# A nanobody against the helical face of a carrier domain

This site asks a binder to cover exposed leucine, methionine and phenylalanine side chains while accommodating the charged and polar groups around them. Burying oily surface is generally favorable, but taking water from a polar group has a cost unless the binder supplies a partner.

The target is a carrier domain-containing protein, possibly just one domain of it: MNKGPVTDEAICQIIGSVIPKAAARGGITPDMDLRADLGIDSLALMSIVFVLEEQVGIDAFSKVEQFVGAEAVSDIIDIVRQS

The starting binder is a nanobody (VHH): EVQLQASGGGLVQAGGSLRLSCAASGRIDDRFLMAWFRQAPGKEREFVTAIAWSGEVKSYTDSVKGRFTISRDNAKNTVYLEMNSLKPEDTAVYYCATFPLSEKKYLLHVSFAAYWGQGTQVTVSS

Folding the sequences together gives this model.
């Protein structure tokens, strides 16, 4: 059976899980910059890719170059939505 | 606890080949993803490739497709990176990493921590 659409809130929670709690304080919103606002580097982006594939069940590794090039939280959401 | 040791780097002329090894000590099982990253001077670490314990290759970054091959030997707890047709832009410190899987489904609230090996230098001269 297909997995129901993952919510924007769930994607934001995944993003918050790869950064320190202090950086996630106040919540994660789609307009936030991954590097400047959240301190997310390529390692953290790969952790997000891994969590998306293993816990959500999407084929995130096929889109790794898109994830690495993402600038904002909304870009992550958009990549997930095209699956 | 998992400890990783990358080895096999060296100096090679452009067009040459090297094989890197990443030996793991400690428990590695089907809950672990193994990956190679590299870091050129003045740049942040970048993803190169990853392989699941099952042997499924997950991805190659575009700049290495067709030239690099990841593989694993589960009996030796070792992952390999075969690098062919090397170019000067492949010059970097290469790191292996493992990403532990959570045992709980949909564990959306737990931070992942990658375990890193010490890097091995690859230098490709023109």

All structures and effects of sequence changes described here are inferred by computation, not measured. Numbering is sequential along each chain, not by an antibody scheme, and edited residues always belong to the binder.

At the start, the nanobody's framework covers target Leu43, Met46 and Val64 and makes polar contacts with target Arg35, Ser42 and Glu65. Its CDR loops meet target Phe50 and Phe61. Each mutant is made from, and compared with, the best design so far, called the current lead.

## CDR2 and CDR3 along the helical face

Pro100 in CDR3 only grazes target Phe50. What happens on changing Pro100 to Val?

The mutant is a poorer predicted binder and is set aside. It has no reliably modelled position on the target, so contacts cannot explain the result.

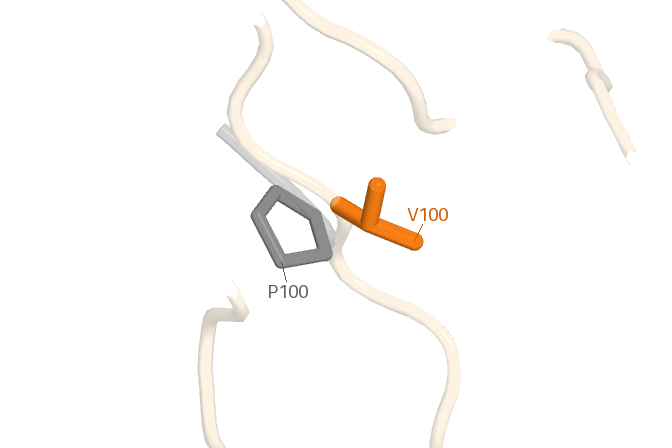
Pro100 to Val, laid onto the earlier pose, with the old side chain gray and the new one orange; target residues, blue in close-ups, are too distant to appear. Dashes in these pictures mark polar contacts in a single prediction; a bond that most other predictions lack is treated as absent in the text.

Ser59 in CDR2 lightly brushes target Phe61 and Val64. What is the effect of Ser59 to Lys?

Predicted affinity increases, and this becomes the current lead. Lysine packs against target Val64 and forms a salt bridge with target Glu65, which loses its hydrogen bond to binder Thr61. A long chain with a positive tip plausibly suits this boundary between oily and acidic surface.

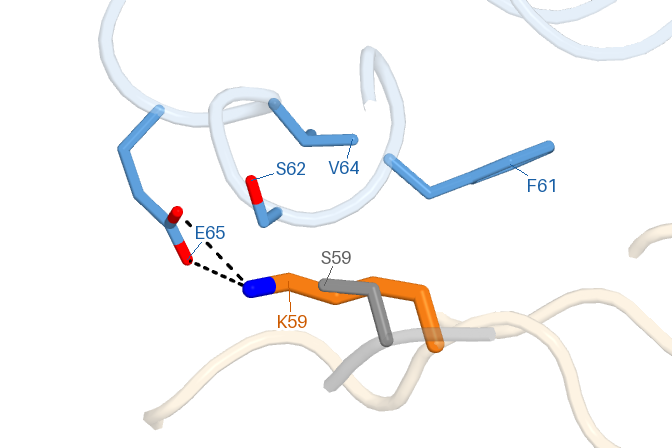
Ser59 to Lys, with target Phe61, Ser62, Val64 and Glu65.

With Lys59 present, Pro100 has no steady target contact. How does Pro100 to Val fare here?

This time it is predicted to be helpful, and it is carried forward. Valine itself barely reaches target Phe50, but binder Phe112 gains packing on target Ser47 and Phe50, and binder Val110 replaces Tyr106 in packing on target Gln55. The effect probably comes through the loop's shape, and it depends on the surrounding sequence.

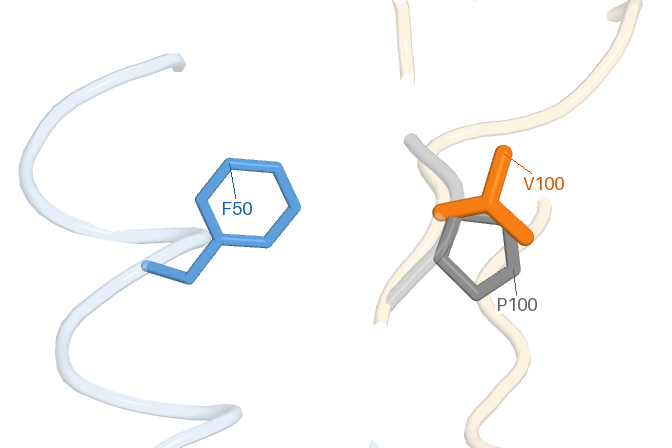
Pro100 to Val, with target Phe50.

Val57 in CDR2 makes no lasting contact with the target. Does changing Val57 to Asn matter?

Predicted affinity decreases sharply, so valine stays. No dependable pose emerges, and no lost contact of the valine accounts for that.

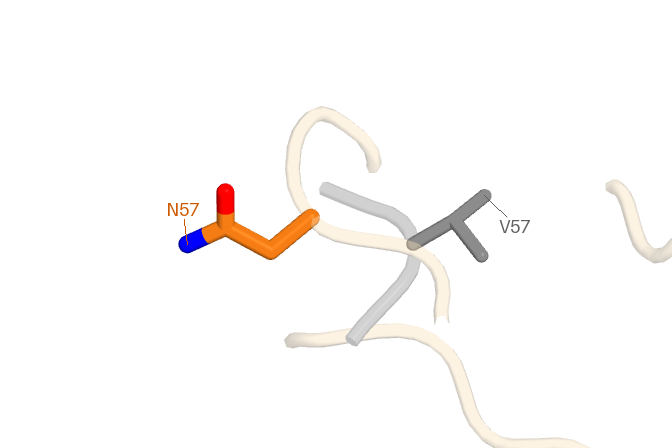
Val57 to Asn, laid onto the earlier pose, with no target residue near enough to draw.

Phe99 in CDR3 lies against target Leu43, Met46, Ser47 and Phe50. What follows from Phe99 to Asn?

The edit is predicted to be severely damaging and is dropped. The complex can no longer be modelled with confidence. A small polar amide is probably unable to replace an aromatic ring on this mostly hydrophobic patch.

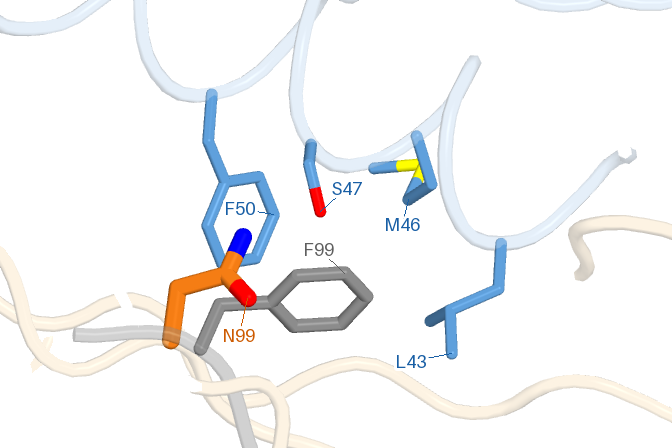
Phe99 to Asn, with target Leu43, Met46, Ser47 and Phe50.

Phe99 covers that same patch, Lys59 touches target Phe61, Val64 and Glu65, and Ser54 in CDR2 has no steady contact. What comes of combining Ser54 to Lys, Lys59 to Ser and Phe99 to Trp?

The result is a better predicted binder and the new current lead. Tryptophan keeps the packing and adds a hydrogen bond to target Ser47. Ser59 rests on target Val64 and Glu65 without a salt bridge, while Lys54 just reaches target Glu53. The pose shifts, bringing binder Leu33, Phe47 and Ala52 onto target Met46, Val68 and Phe61, respectively, and breaking the salt bridge from binder Lys58 to target Glu53. Tryptophan's broad ring and hydrogen-bond donor look well suited to the patch, but no edit can be credited alone.

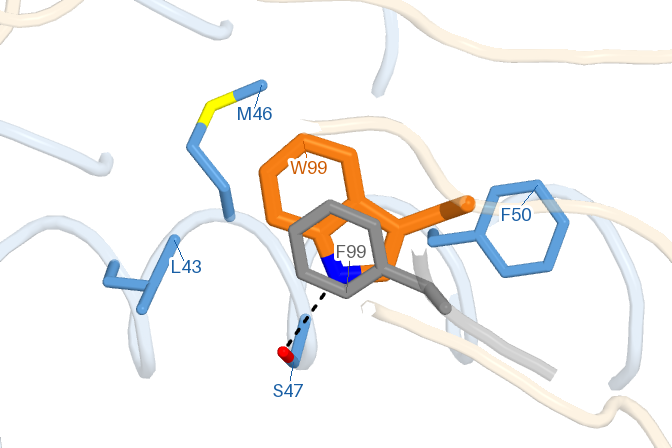
Phe99 to Trp, with target Leu43, Met46, Ser47 and Phe50.

Ser59 packs on target Val64 and Glu65. In CDR3, Ala97 grazes target Leu43, Ser111 has no steady contact, and Phe112 sits on target Ser47 and Phe50. How do Ser59 to Gly, Ala97 to Leu, Ser111 to Tyr and Phe112 to Leu perform together?

They are predicted to diminish binding, and none is kept. The pose shifts, Gly59 loses contact, and Leu112 moves to target Leu43. Leu97 and Tyr111 add bulk without new packing. Losing the ring at 112 may contribute, though the edits cannot be separated.

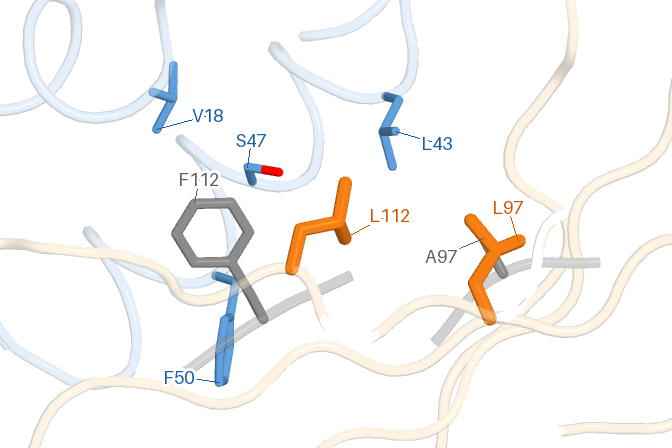
Phe112 to Leu and Ala97 to Leu, with target Val18, Leu43, Ser47 and Phe50.

## CDR1 and CDR2 around the target's Phe61

In the current lead, Val57 now packs against target Phe61. What does Val57 to Asn do in this setting?

It is predicted to be harmful and is not retained. Asparagine only skims the ring, and binder Glu44 loses packing on target Arg35. Weaker hydrophobic contact could contribute here, but it would not explain the earlier loss, when valine had no steady contact.

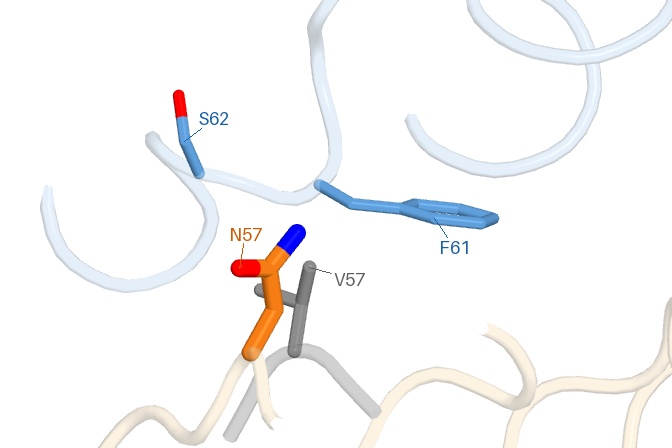
Val57 to Asn, with target Phe61 and Ser62.

Arg31 in CDR1 has no steady contact, and Ser59 lies on target Val64 and Glu65. In CDR3, Leu101 packs on target Phe50 and Val110 brushes target Gln55. What is the joint effect of Arg31 to Lys, Ser59 to Asp, Leu101 to Phe and Val110 to Phe?

This is a far poorer predicted binder, so the current lead stands. Lys31 grazes target Phe50, Phe101 extends to target Glu54, and Phe110 packs on target Val51 and Gln55. Asp59 hydrogen bonds to the backbone of target Val64 and Glu65, but puts its negative charge beside that glutamate, which loses a backbone hydrogen bond with binder Tyr60. Repulsion may outweigh the added packing, although Asp59 is not tested alone.

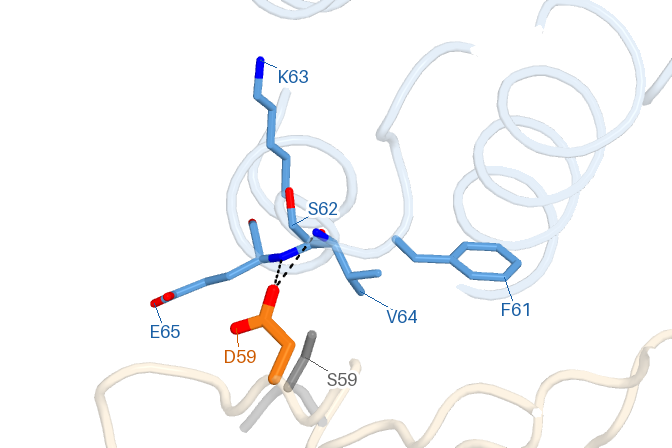
Ser59 to Asp, with target Phe61, Ser62, Lys63, Val64 and Glu65.

Leu33 in CDR1 touches target Met46, Phe50 and Phe61. What happens with Leu33 to Trp?

Predicted affinity decreases, and leucine remains. Tryptophan keeps those contacts, adds target Val49, Glu53 and Glu54, and hydrogen bonds to Glu54. However, binder Glu44 loses packing on target Arg35, and the backbone hydrogen bond between binder Tyr60 and target Glu65 disappears. In this background, fitting the larger ring may cost more elsewhere than it gains locally.

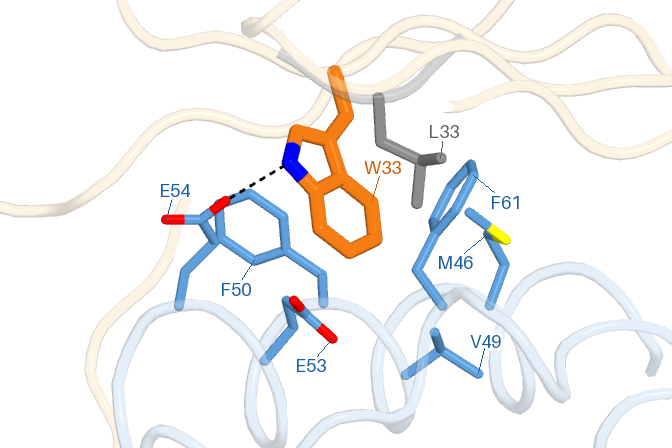
Leu33 to Trp, with target Met46, Val49, Phe50, Glu53, Glu54 and Phe61.

Lys58 in CDR2 no longer has a steady target partner. What does Lys58 to Gln change?

The edit is predicted to be harmless, but with no clear gain it is not adopted. Glutamine also makes no steady contact, which probably explains the tolerance. Contacts shift elsewhere, including a new salt bridge from binder Arg31 to target Glu53, with little net effect.

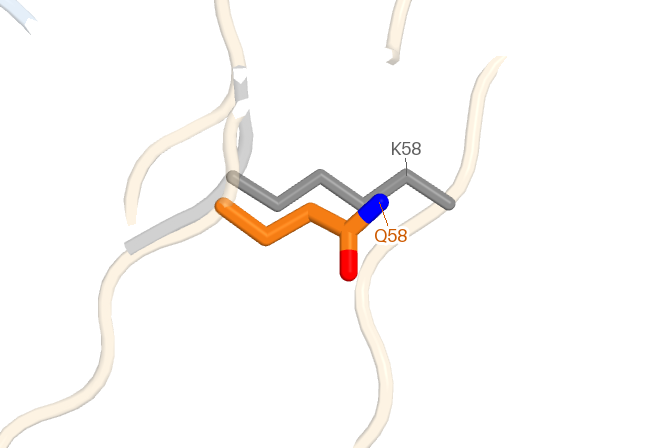
Lys58 to Gln, with no target residue close enough to show.

Ala52 in CDR2 rests against target Phe61. How does Ala52 to Leu compare?

It is predicted to diminish binding, so alanine is kept. Leucine packs on the same ring and finds no new partner, while binder Tyr60 loses its backbone hydrogen bond with target Glu65. The space may suit only a small side chain.

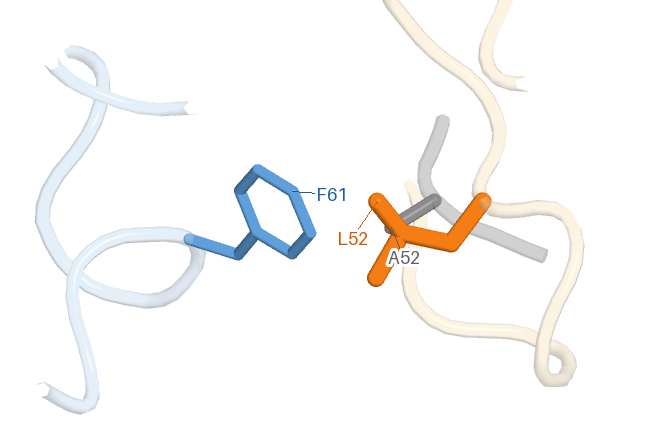
Ala52 to Leu, with target Phe61.

Leu33 packs on target Met46, Phe50 and Phe61, while Ala97, Val100 and Val110 lightly touch target Leu43, Phe50 and Gln55, respectively. What results from Leu33 to Trp, Ala97 to Phe, Val100 to Phe and Val110 to Thr?

The set is predicted to be very damaging and is discarded. It yields no trustworthy pose. Several new aromatic rings may overcrowd the interface or distort CDR3, but no single edit can be blamed.

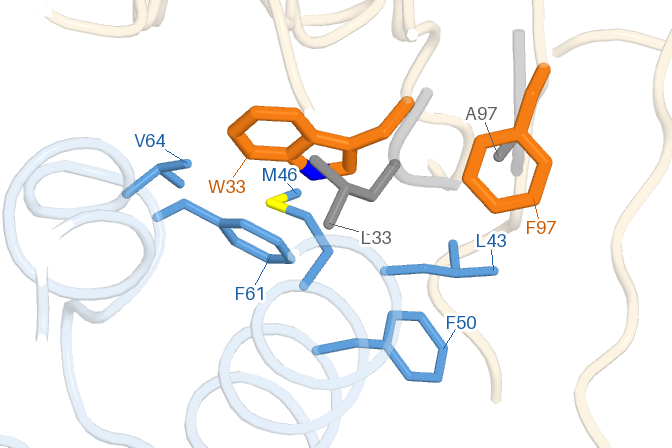
Leu33 to Trp and Ala97 to Phe, with target Leu43, Met46, Phe50, Phe61 and Val64.

Leu33 has those same partners, Val57 packs on target Phe61, Val100 grazes target Phe50, and Leu108 in CDR3 has no steady contact. What about Leu33 to Trp, Val57 to Asn, Val100 to Pro and Leu108 to Asp together?

The combination is predicted to boost binding and becomes the current lead. Trp33 again makes its wider contacts and hydrogen bonds to target Glu54. Asn57 packs on target Phe61, Pro100 grazes target Phe50, and Asp108 has no steady partner. Elsewhere, binder Arg45 gains a salt bridge with target Asp41 and packing on target Leu43, and binder Ala50 meets target Phe61. Binder Tyr60 and Lys65 lose polar contacts with target Glu65.

Trp33 and Asn57 were each predicted to be harmful alone, so their effects appear to depend on the other edits. A changed CDR3 shape might accommodate them, but the contacts do not establish this.

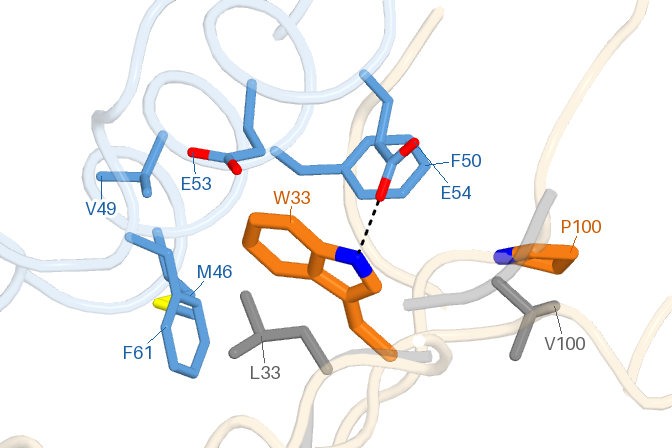
Leu33 to Trp and Val100 to Pro, with target Met46, Val49, Phe50, Glu53, Glu54 and Phe61.

## CDR3 and its neighbors in CDR2

Phe112 now packs on target Val51 and Gln55, and its backbone hydrogen bonds to that of target Ser17. What is the effect of Phe112 to Leu alone?

The mutant is a poorer predicted binder, and phenylalanine stays. Leucine keeps target Val51 but loses the other contacts. Binder Lys105 also leaves target Gln55, and binder Thr61 loses its hydrogen bond to target Glu65. The ring may help seat the loop where its backbone can reach the target.

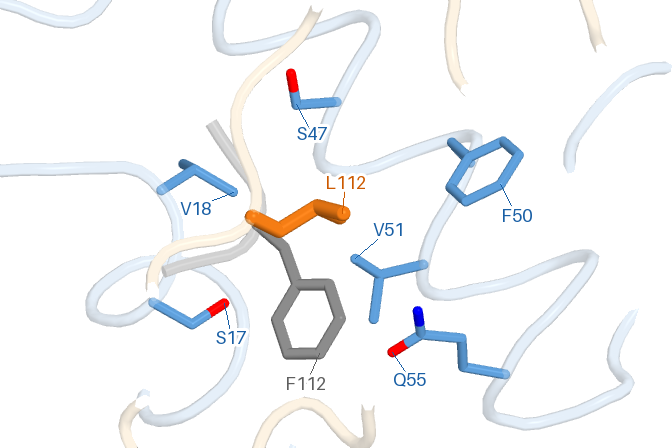
Phe112 to Leu, with target Ser17, Val18, Ser47, Phe50, Val51 and Gln55.

Ile51 and Lys58 in CDR2 both skim target Phe61, while Phe112 meets target Ser17, Val51 and Gln55. What happens when Ile51 to Val and Lys58 to Met accompany Phe112 to Leu?

Predicted affinity decreases, leaving the current lead unchanged. The CDR2 replacements still only skim the ring, and Leu112 merely brushes target Ser47, Phe50 and Gln55. Binder Lys105 and Tyr106 lose contacts with target Gln55, and Tyr106 leaves target Gln13. Leu112 could account for the decline, given its effect alone.

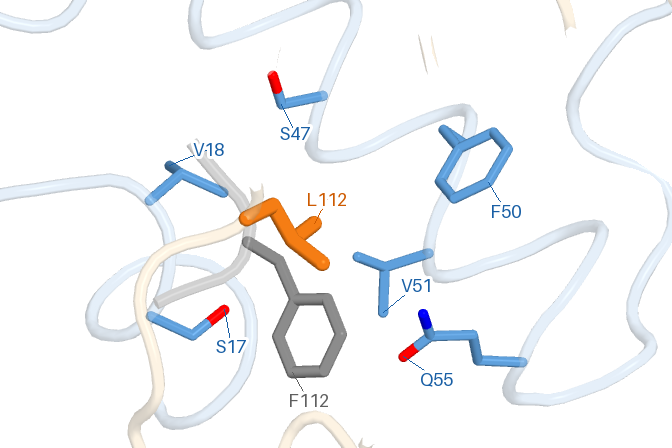
Phe112 to Leu, with target Ser17, Val18, Ser47, Phe50, Val51 and Gln55.

Ile51 has only its glancing contact with target Phe61. How does the change of Ile51 to Leu, an isomer, turn out?

It is predicted to be highly damaging and is rejected. Leucine makes the same faint contact, but binder Trp33, Lys105 and Tyr106 lose packing on target Val49, Gln55 and Gln13, respectively, although Tyr106 gains packing on Gln55. Local contacts do not explain so large a loss. Branching near the backbone, shared by isoleucine and valine, may help support the binding surface.

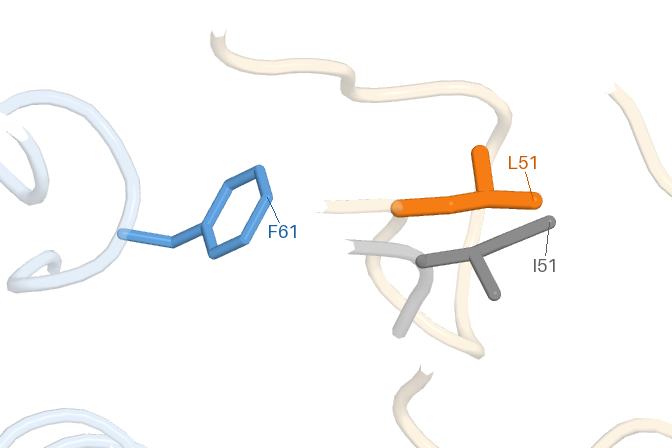
Ile51 to Leu, with target Phe61.

The restored Pro100 barely meets target Phe50. What follows from Pro100 to Gly?

Predicted affinity decreases steeply, so proline remains. Glycine still grazes that ring, but binder Arg45 loses its contacts with target Asp41 and Leu43, and binder Thr61 loses its hydrogen bond to target Glu65. Proline and valine both restrict the backbone, and each appears in a lead, whereas glycine may leave CDR3 too flexible.

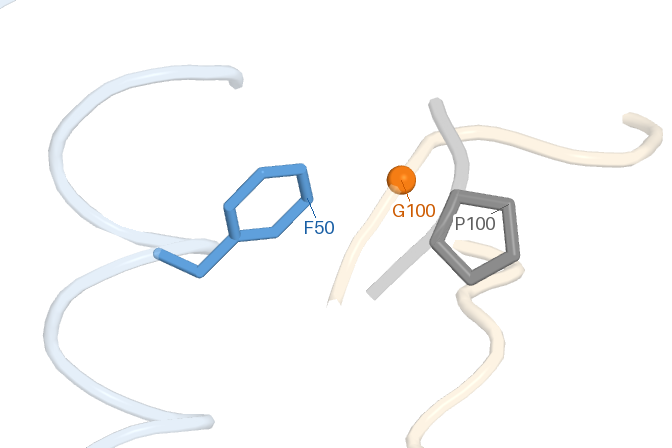
Pro100 to Gly, with target Phe50.

## The whole interface

The best design overall is a far better predicted binder than the start, with a confidently modelled interface. Its net edits are Leu33 to Trp, Ser54 to Lys, Val57 to Asn, Phe99 to Trp and Leu108 to Asp.

Its sequence is: EVQLQASGGGLVQAGGSLRLSCAASGRIDDRFWMAWFRQAPGKEREFVTAIAWKGENKSYTDSVKGRFTISRDNAKNTVYLEMNSLKPEDTAVYYCATWPLSEKKYLDHVSFAAYWGQGTQVTVSS

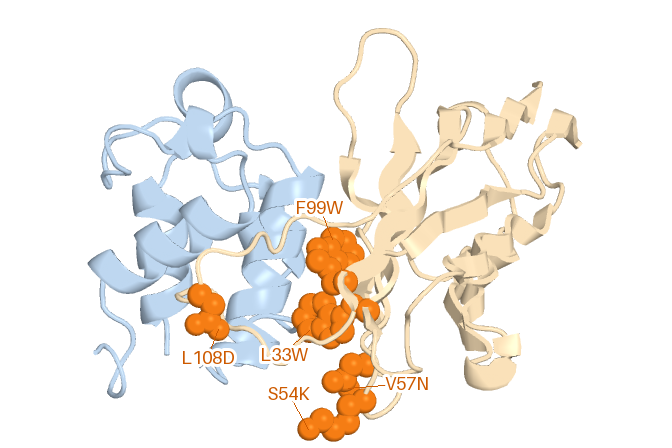
The final complex, with the target pale blue, the binder pale orange and side chains that differ from the start as orange spheres.

What does this target want from a binder? The predictions favor a large aromatic at binder position 99 over target Leu43, Met46, Ser47 and Phe50, supported by framework Phe37, Phe47 and Trp116. They favor phenylalanine over leucine at binder position 112, against target Val51 and Gln55. Trp33 spans target Met46 to Phe61, but is favored only with accompanying edits.

Around the edge, the best model pairs binder Glu44 with target Arg35, Arg45 with target Asp41, and Thr61 with target Glu65, while binder Tyr106 meets target Gln13, Ile14, Val51 and Gln55. Away from the main contacts, the predictions favor isoleucine at binder position 51 and a backbone-restricting residue at 100.

They argue against a small polar residue at binder position 99, extra bulk at 52, leucine at 51, glycine at 100 and, less certainly, a negative charge at 59 beside target Glu65. Added contacts alone do not ensure higher predicted affinity, so each edit needs judging in the sequence that will carry it.